# Substitutions in a minibinder against a Halochromatium nucleotidyltransferase domain-containing protein

The target is a nucleotidyltransferase domain-containing protein from Halochromatium sp.

Target sequence: MQVQRQPPPNIAGRVQIHGEQINTQAILAEFADGLRARLGDRFAGLWLYGSQARGDAGPESDIDLILSLRGMERPGQEIDRILDLLAELNIKYQVLISVLPLEEGALETSQGAFWHNVRREGRAV

Starting binder sequence: MSRRERRERRKRKRLEELEAELVEIYEDHRDSPFALEDLAAATGSGEEAREIYELGLRVDELTKERARKVVEEAREVGRQ

Modelled complex:
Amino acid sequence: MQVQRQPPPNIAGRVQIHGEQINTQAILAEFADGLRARLGDRFAGLWLYGSQARGDAGPESDIDLILSLRGMERPGQEIDRILDLLAELNIKYQVLISVLPLEEGALETSQGAFWHNVRREGRAV
Amino acid sequence: MSRRERRERRKRKRLEELEAELVEIYEDHRDSPFALEDLAAATGSGEEAREIYELGLRVDELTKERARKVVEEAREVGRQ
């Protein structure tokens, strides 16, 4: 323990969160299953980015996702189709999943530093 | 009904209320960032269009802040 600085966060709280909520792979699999049920063939995939993808997420870090869609309609309509599932899982697992709907292929062609980082650091789920 | 069962019932009811609150937050804000993005595009490519676009990003961040507070409350309920 460093006397000159604040002690590190309580490891017990971190372990409990890791043991139950850090099973992010399982959470994302359940989310993907729910998305497939709602969207059918329009579901093209999920792309994880941000701190979870980089491996530097803390216990309460957001789970940032691109929802890839075939034949995307207006983004608000797409959110409306999944918002109940999103809220259910966020409460059930005590996490904050954030979803950005995007037409299939647009991730590869979008310009700017944000999209460059998303492509470089992210991975398919 | 036992004390444990009564506590678990209250806990589940509270989590259901928090879930409904998240749905309302998402419904309130699901269109606003995209409507502002559309307005920015219709305005063109100048400074005013950029400012409108950035307002949309700030509304999205506000939505995340509201949602995060609800999730933080759910975490507190889960610890009880």

All structures and binding outcomes described here are computed predictions, not measurements.

## Glutamine in place of Arg30

With glutamine in place of Arg30, in its first helix, the binder is predicted to bind worse. Arginine lies against the target's Ile79 and forms a salt bridge with Asp80. Glutamine touches target Gly76 and Asp80 but has no charge, which probably explains the loss. The starting binder remains the parent sequence.

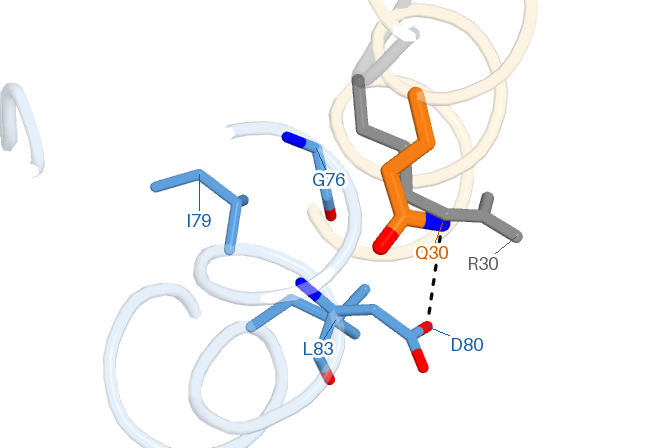
Glutamine (orange) in place of Arg30 (gray), with target Gly76, Ile79, Asp80 and Leu83 in blue. Dashes in these pictures mark polar contacts in a single prediction; a bond that most other predictions lack is treated as absent in the text.

## Alanine in place of Leu22

Alanine in place of Leu22, also in the first helix, comes out far behind in the prediction. Leucine rests on Ala87 and Ile91 of a target helix, and a methyl group plausibly cannot fill that hydrophobic space. This design cannot be placed reliably on the target, so its contacts are unknown.

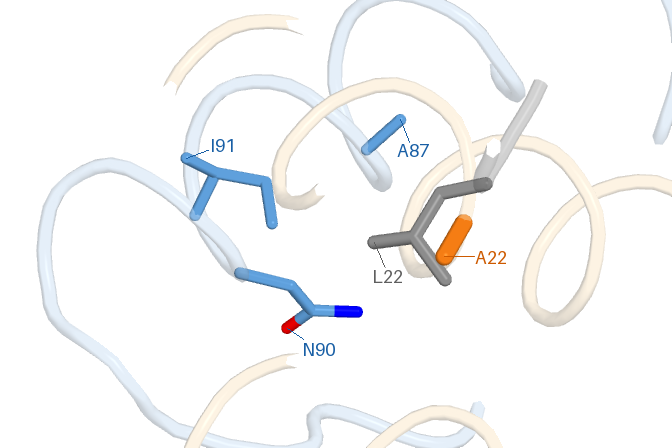
Alanine in place of Leu22, overlaid on the parent's pose beside target Ala87, Asn90 and Ile91.

## Tryptophan in place of Arg68

In the second helix, tryptophan in place of Arg68 is predicted to be very damaging. The ring keeps arginine's contact with target Leu96 and reaches Glu60, but the salt bridge to Asp62 disappears and contacts shift elsewhere. This acidic target loop seems to favor positive charge over aromatic bulk.

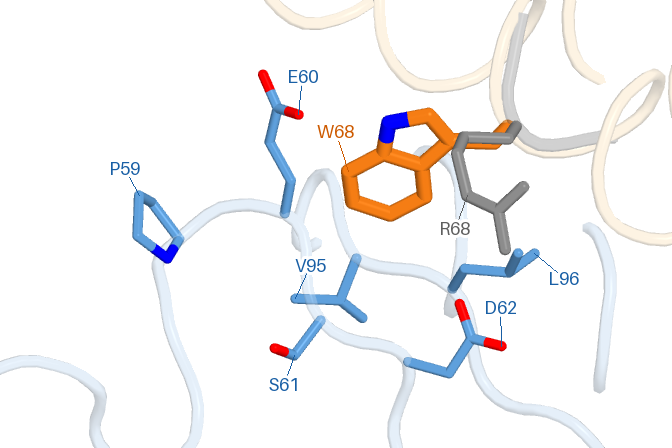
Tryptophan in place of Arg68, with target Glu60, Asp62 and Leu96.

## Tyrosine in place of Glu19

Tyrosine in place of Glu19, in the first helix, is expected to hurt. Glutamate lies against target Ala87, Glu88 and Ile91, whereas tyrosine gives up Ile91 and reaches Pro9 and Ile11 near the target's amino terminus. The added contacts apparently do not make up for the altered fit on the target helix.

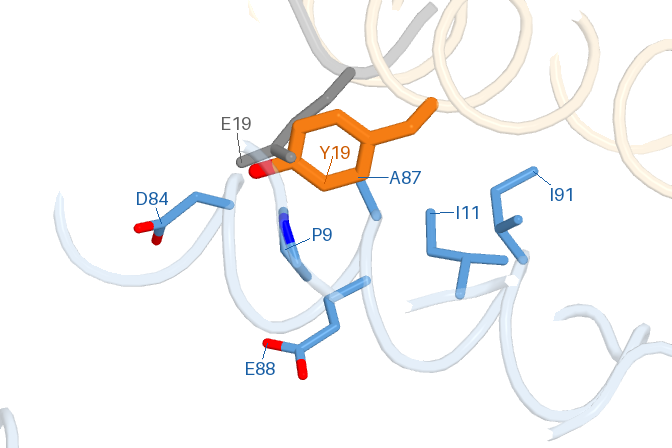
Tyrosine in place of Glu19, with target Pro9, Ile11, Ala87, Glu88 and Ile91.

## Histidine in place of Asp60

The design with histidine in place of the binder's Asp60 is predicted to bind better. Aspartate at this second-helix position has no lasting target contact. Histidine meets target Leu100, and binder Leu57 gains a contact with target Phe114. A largely neutral ring probably suits this hydrophobic patch better than a carboxylate does. This design becomes the parent sequence.

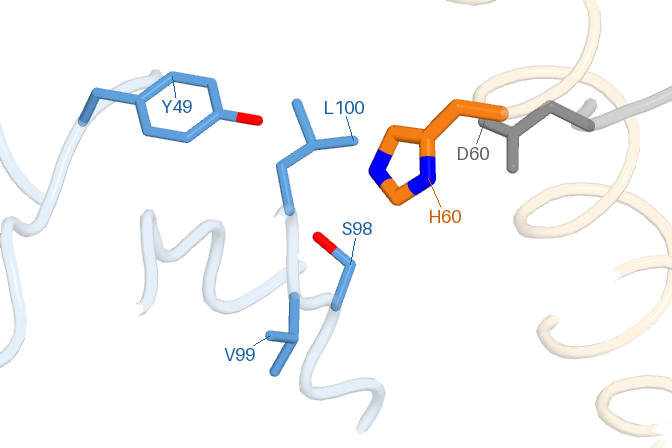
Histidine in place of Asp60, with target Tyr49, Ser98, Val99 and Leu100.

## Serine in place of Glu76

Serine in place of Glu76, late in the second helix, is predicted to be tolerated, with essentially no change. Neither side chain engages the target consistently, which fits the neutral result. The parent sequence keeps glutamate.

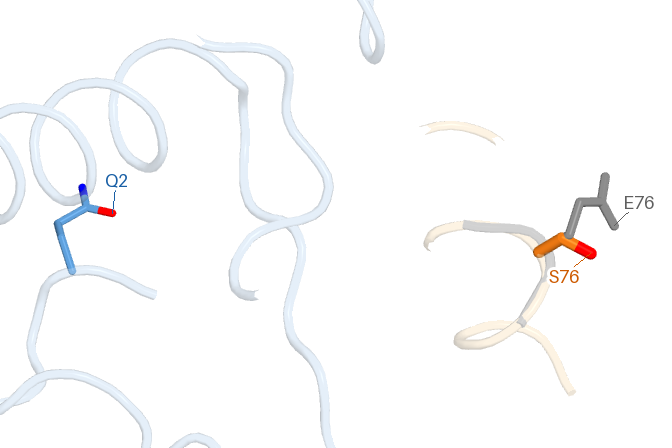
Serine in place of Glu76, with target Gln2.

## Asparagine in place of Arg75

Asparagine in place of Arg75 is far inferior by the computed score. From the second helix, arginine forms a salt bridge with target Glu60 and a hydrogen bond to the backbone of target Gln94. Asparagine still touches Gln94 but makes neither bond, presumably because it is short and uncharged.

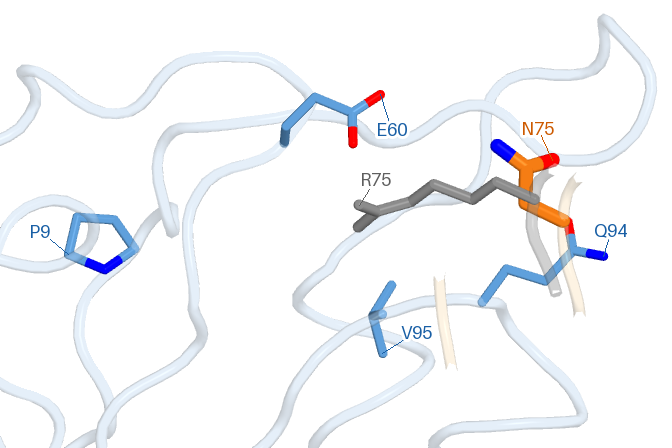
Asparagine in place of Arg75, with target Glu60, Gln94 and Val95.

## Asparagine in place of Val71

A turn earlier in that helix, asparagine in place of Val71 is expected to hurt badly. Valine nestles against the target loop at Gln94 and Val95. Asparagine exchanges that packing for a hydrogen bond to the Val95 backbone, which may not repay the cost of taking a polar amide out of water.

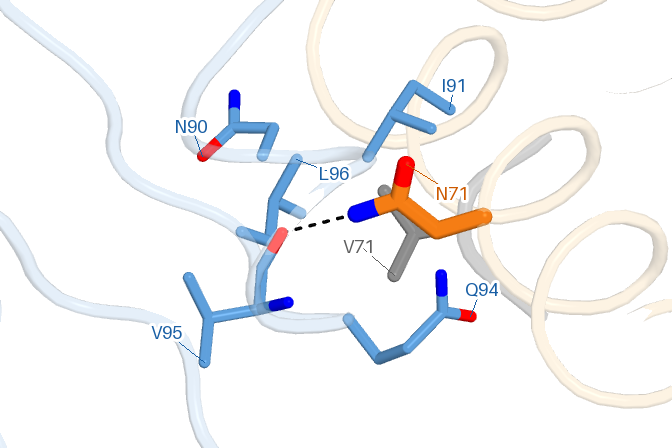
Asparagine in place of Val71, with target Gln94, Val95 and Leu96.

## Proline in place of Leu57

Proline in place of Leu57 comes out behind in the prediction. Both residues touch target Phe114, so the contacts do not explain the result. Proline lacks a backbone amide hydrogen and may distort the second helix, where it sits.

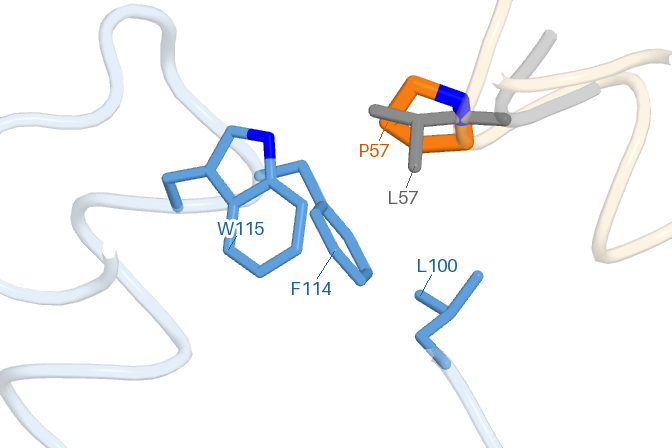
Proline in place of Leu57, with target Leu100, Phe114 and Trp115.

## Methionine in place of Arg30

With methionine in place of Arg30, the design is predicted to bind worse. Methionine preserves the parent's contacts with target Gly76, Ile79 and Asp80, but not the salt bridge. Binder Tyr26 also loses its hydrogen bond to target Asn90. Together with the glutamine result, this suggests that position 30 needs its charge.

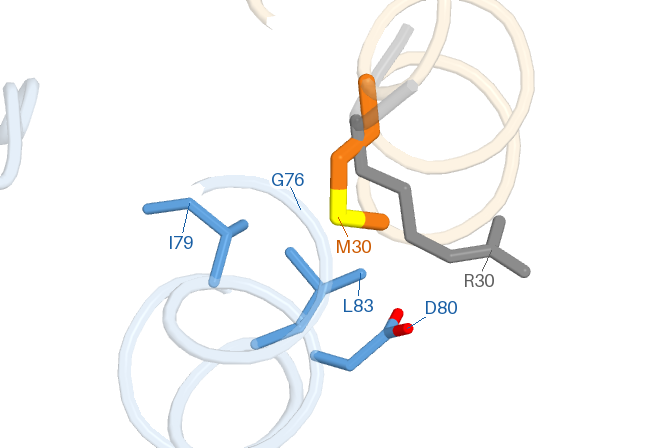
Methionine in place of Arg30, with target Gly76, Ile79 and Asp80.

## Leucine in place of Ala74

Leucine in place of Ala74, in the second helix, is predicted to be highly damaging. The backbone hydrogen bond to target Gln94 survives, and leucine reaches target Ile91. However, binder Leu15 loses Ile91, and binder Glu19 loses target Ala87 and Glu88. The larger side chain may crowd the first helix away.

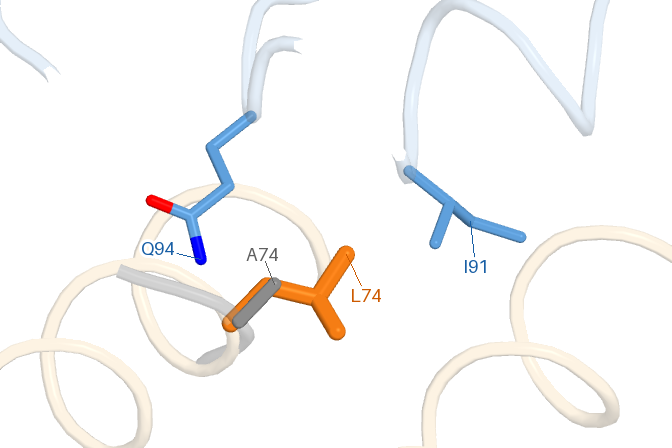
Leucine in place of Ala74, with target Ile91 and Gln94.

## Isoleucine in place of Ala74

Isoleucine in place of Ala74 falls far behind in the prediction. Like leucine, it touches target Ile91 while binder Leu15 and Glu19 lose the same contacts. Here the backbone hydrogen bond to target Gln94 goes too. Both substitutions point to a position with little spare room.

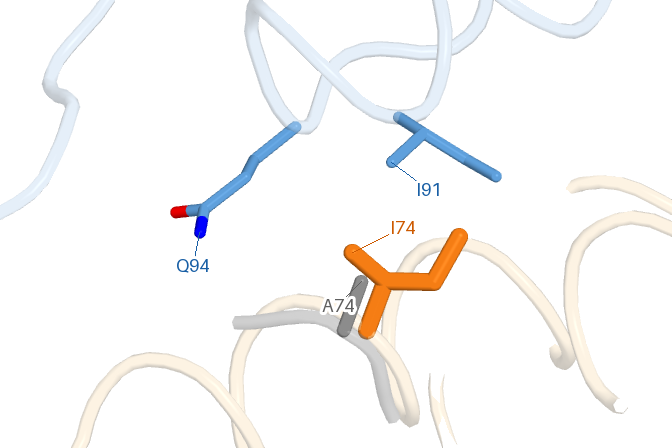
Isoleucine in place of Ala74, with target Ile91 and Gln94.

## Leucine in place of Arg75

The design with leucine in place of Arg75 is predicted to bind much worse. Leucine stays against target Gln94 but can neither hydrogen-bond to it through its side chain nor pair with target Glu60. Polar and hydrophobic replacements both do poorly, so arginine's charge and reach probably matter.

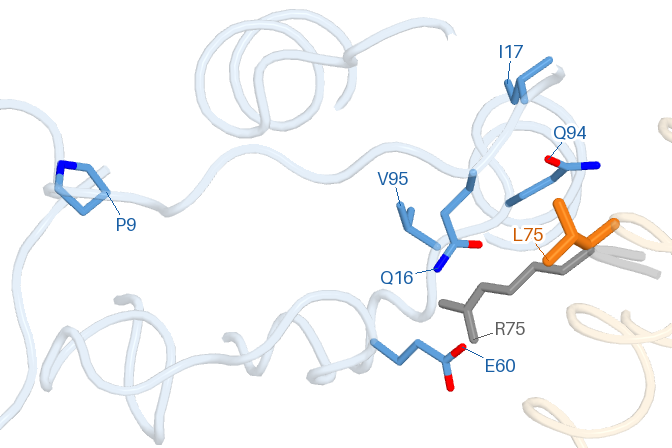
Leucine in place of Arg75, with target Glu60, Gln94 and Val95.

## Arginine in place of Glu37

Arginine in place of Glu37, in the first helix, comes out about level in the prediction. Glutamate only grazes target Pro75, whereas arginine hydrogen-bonds to the backbone of target Pro101, and binder Phe34 picks up target Leu100. These additions bring no clear benefit, and the substitution is not kept.

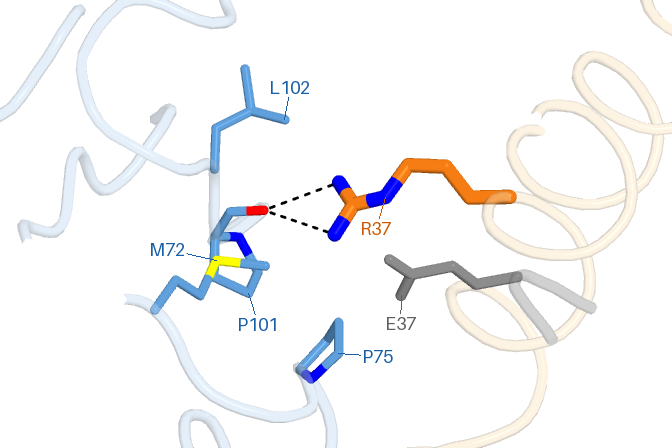
Arginine in place of Glu37, with target Pro75, Pro101 and Leu102.

## Glutamate in place of His29

Glutamate in place of His29 is predicted to be advantageous. Neither residue holds a contact with the target, although nearby binder Glu27 now meets target Leu83. The contacts offer little explanation, and the effect may be indirect, through the first helix in which both positions sit. Glu29 joins His60 in the parent sequence.

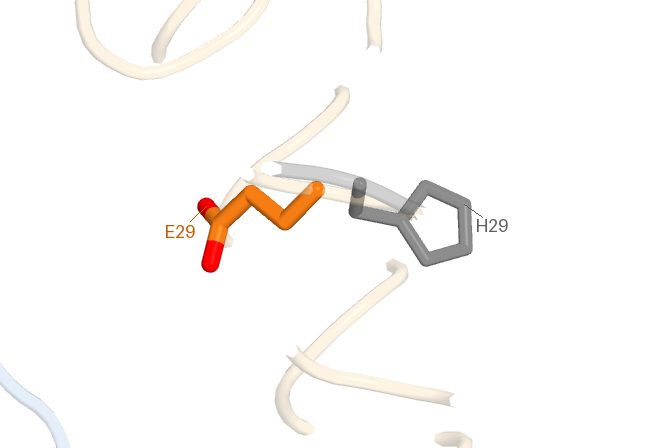
Glutamate in place of His29, with no target residue near enough to draw.

## Methionine in place of Leu57

Methionine in place of Leu57 is expected to make little difference. It keeps leucine's contact with target Phe114 and adds target Leu100. Either helix-friendly hydrophobic residue seems adequate for this patch, and leucine stays.

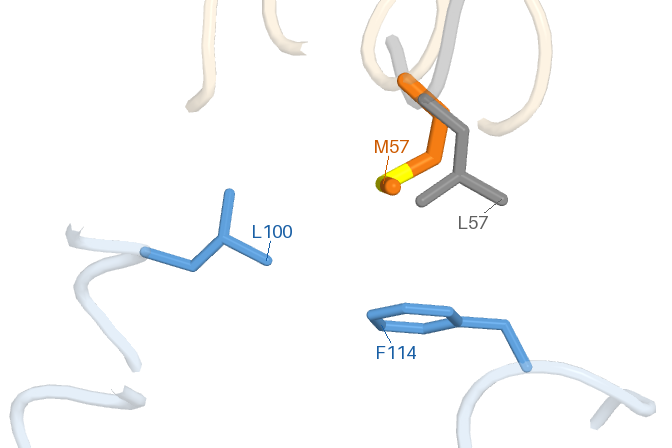
Methionine in place of Leu57, with target Leu100 and Phe114.

## Leucine in place of Pro33

Leucine in place of Pro33, in the first helix, is superior by the computed score. Proline has no regular partner on the target, while leucine settles on target Pro75 and Gly76. Binder Phe34 also gains target Arg74, Gly76 and Gln77. The benefit could come from added packing, from a more regular helix without proline, or from both. The substitution is kept.

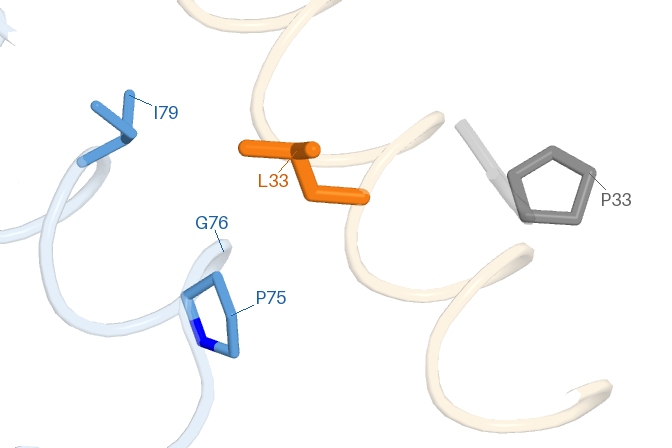
Leucine in place of Pro33, with the parent overlaid on the new pose beside target Pro75, Gly76 and Ile79.

## Arginine in place of Glu27

With arginine in place of Glu27, in the first helix, the design is predicted to bind about as well as the parent sequence. Glutamate rests against target Leu83, while arginine only brushes it. Reversing the charge and loosening this contact have little net effect, which suggests that the position plays a minor part at the interface. The parent sequence retains glutamate.

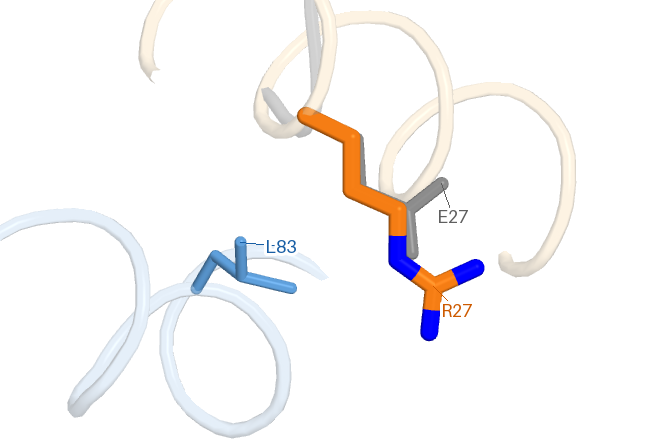
Arginine in place of Glu27, with target Leu83.

## Glu29, Leu33 and His60 together

The best design overall has glutamate in place of His29, leucine in place of Pro33 and histidine in place of Asp60. It is predicted to bind far better than the starting binder, and its interface is modelled with confidence.

Final binder sequence: MSRRERRERRKRKRLEELEAELVEIYEDERDSLFALEDLAAATGSGEEAREIYELGLRVHELTKERARKVVEEAREVGRQ

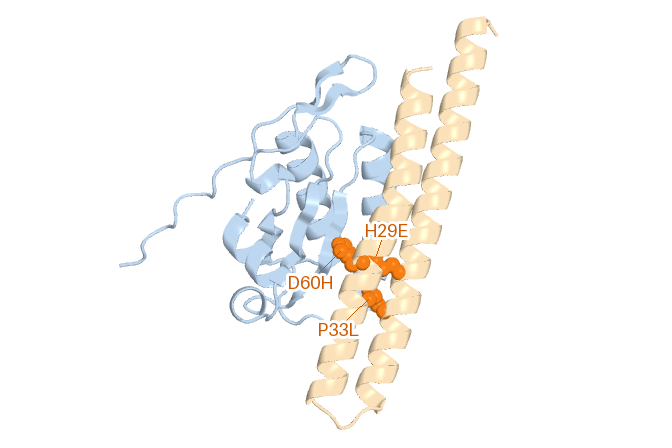
The final complex, with the target pale blue, the binder pale orange and the substituted side chains as orange spheres.

## What the predictions favor for this target

The predictions favor a first helix that lays mostly hydrophobic side chains along the target's Leu83, Leu86, Ala87 and Ile91. Binder Leu15, Glu19, Leu22, Val23 and Tyr26 cover this strip, with Tyr26 also hydrogen-bonding to target Asn90. Of these, only positions 19 and 22 are tested: glutamate is preferred to tyrosine, and leucine strongly to alanine. Binder Leu33 and Phe34 extend the packing to the region around target Gly76.

On the second helix, hydrophobic or largely neutral residues suit the target's Leu100, Phe114 and Trp115 patch, which binder Tyr53, Leu57 and His60 cover. Methionine serves about as well at 57. Near target Gln94, the binder does best with nonpolar valine at 71 and small alanine at 74.

Long, positively charged side chains are favored opposite the target's acids. Binder Arg30, Arg68 and Arg75 pair with target Asp80, Asp62 and Glu60 respectively, and every replacement tried is predicted to hurt. The final model also pairs binder Lys64 with target Asp64, and binder Glu37 and Asp38 with target Arg74, though no design isolates the value of those bridges.

The predictions argue against neutralizing those binder arginines, shrinking Leu22, making position 71 polar, enlarging Ala74 or having proline at 33 or 57. They also give little reason to add a contact at the expense of an existing salt bridge or close hydrophobic fit.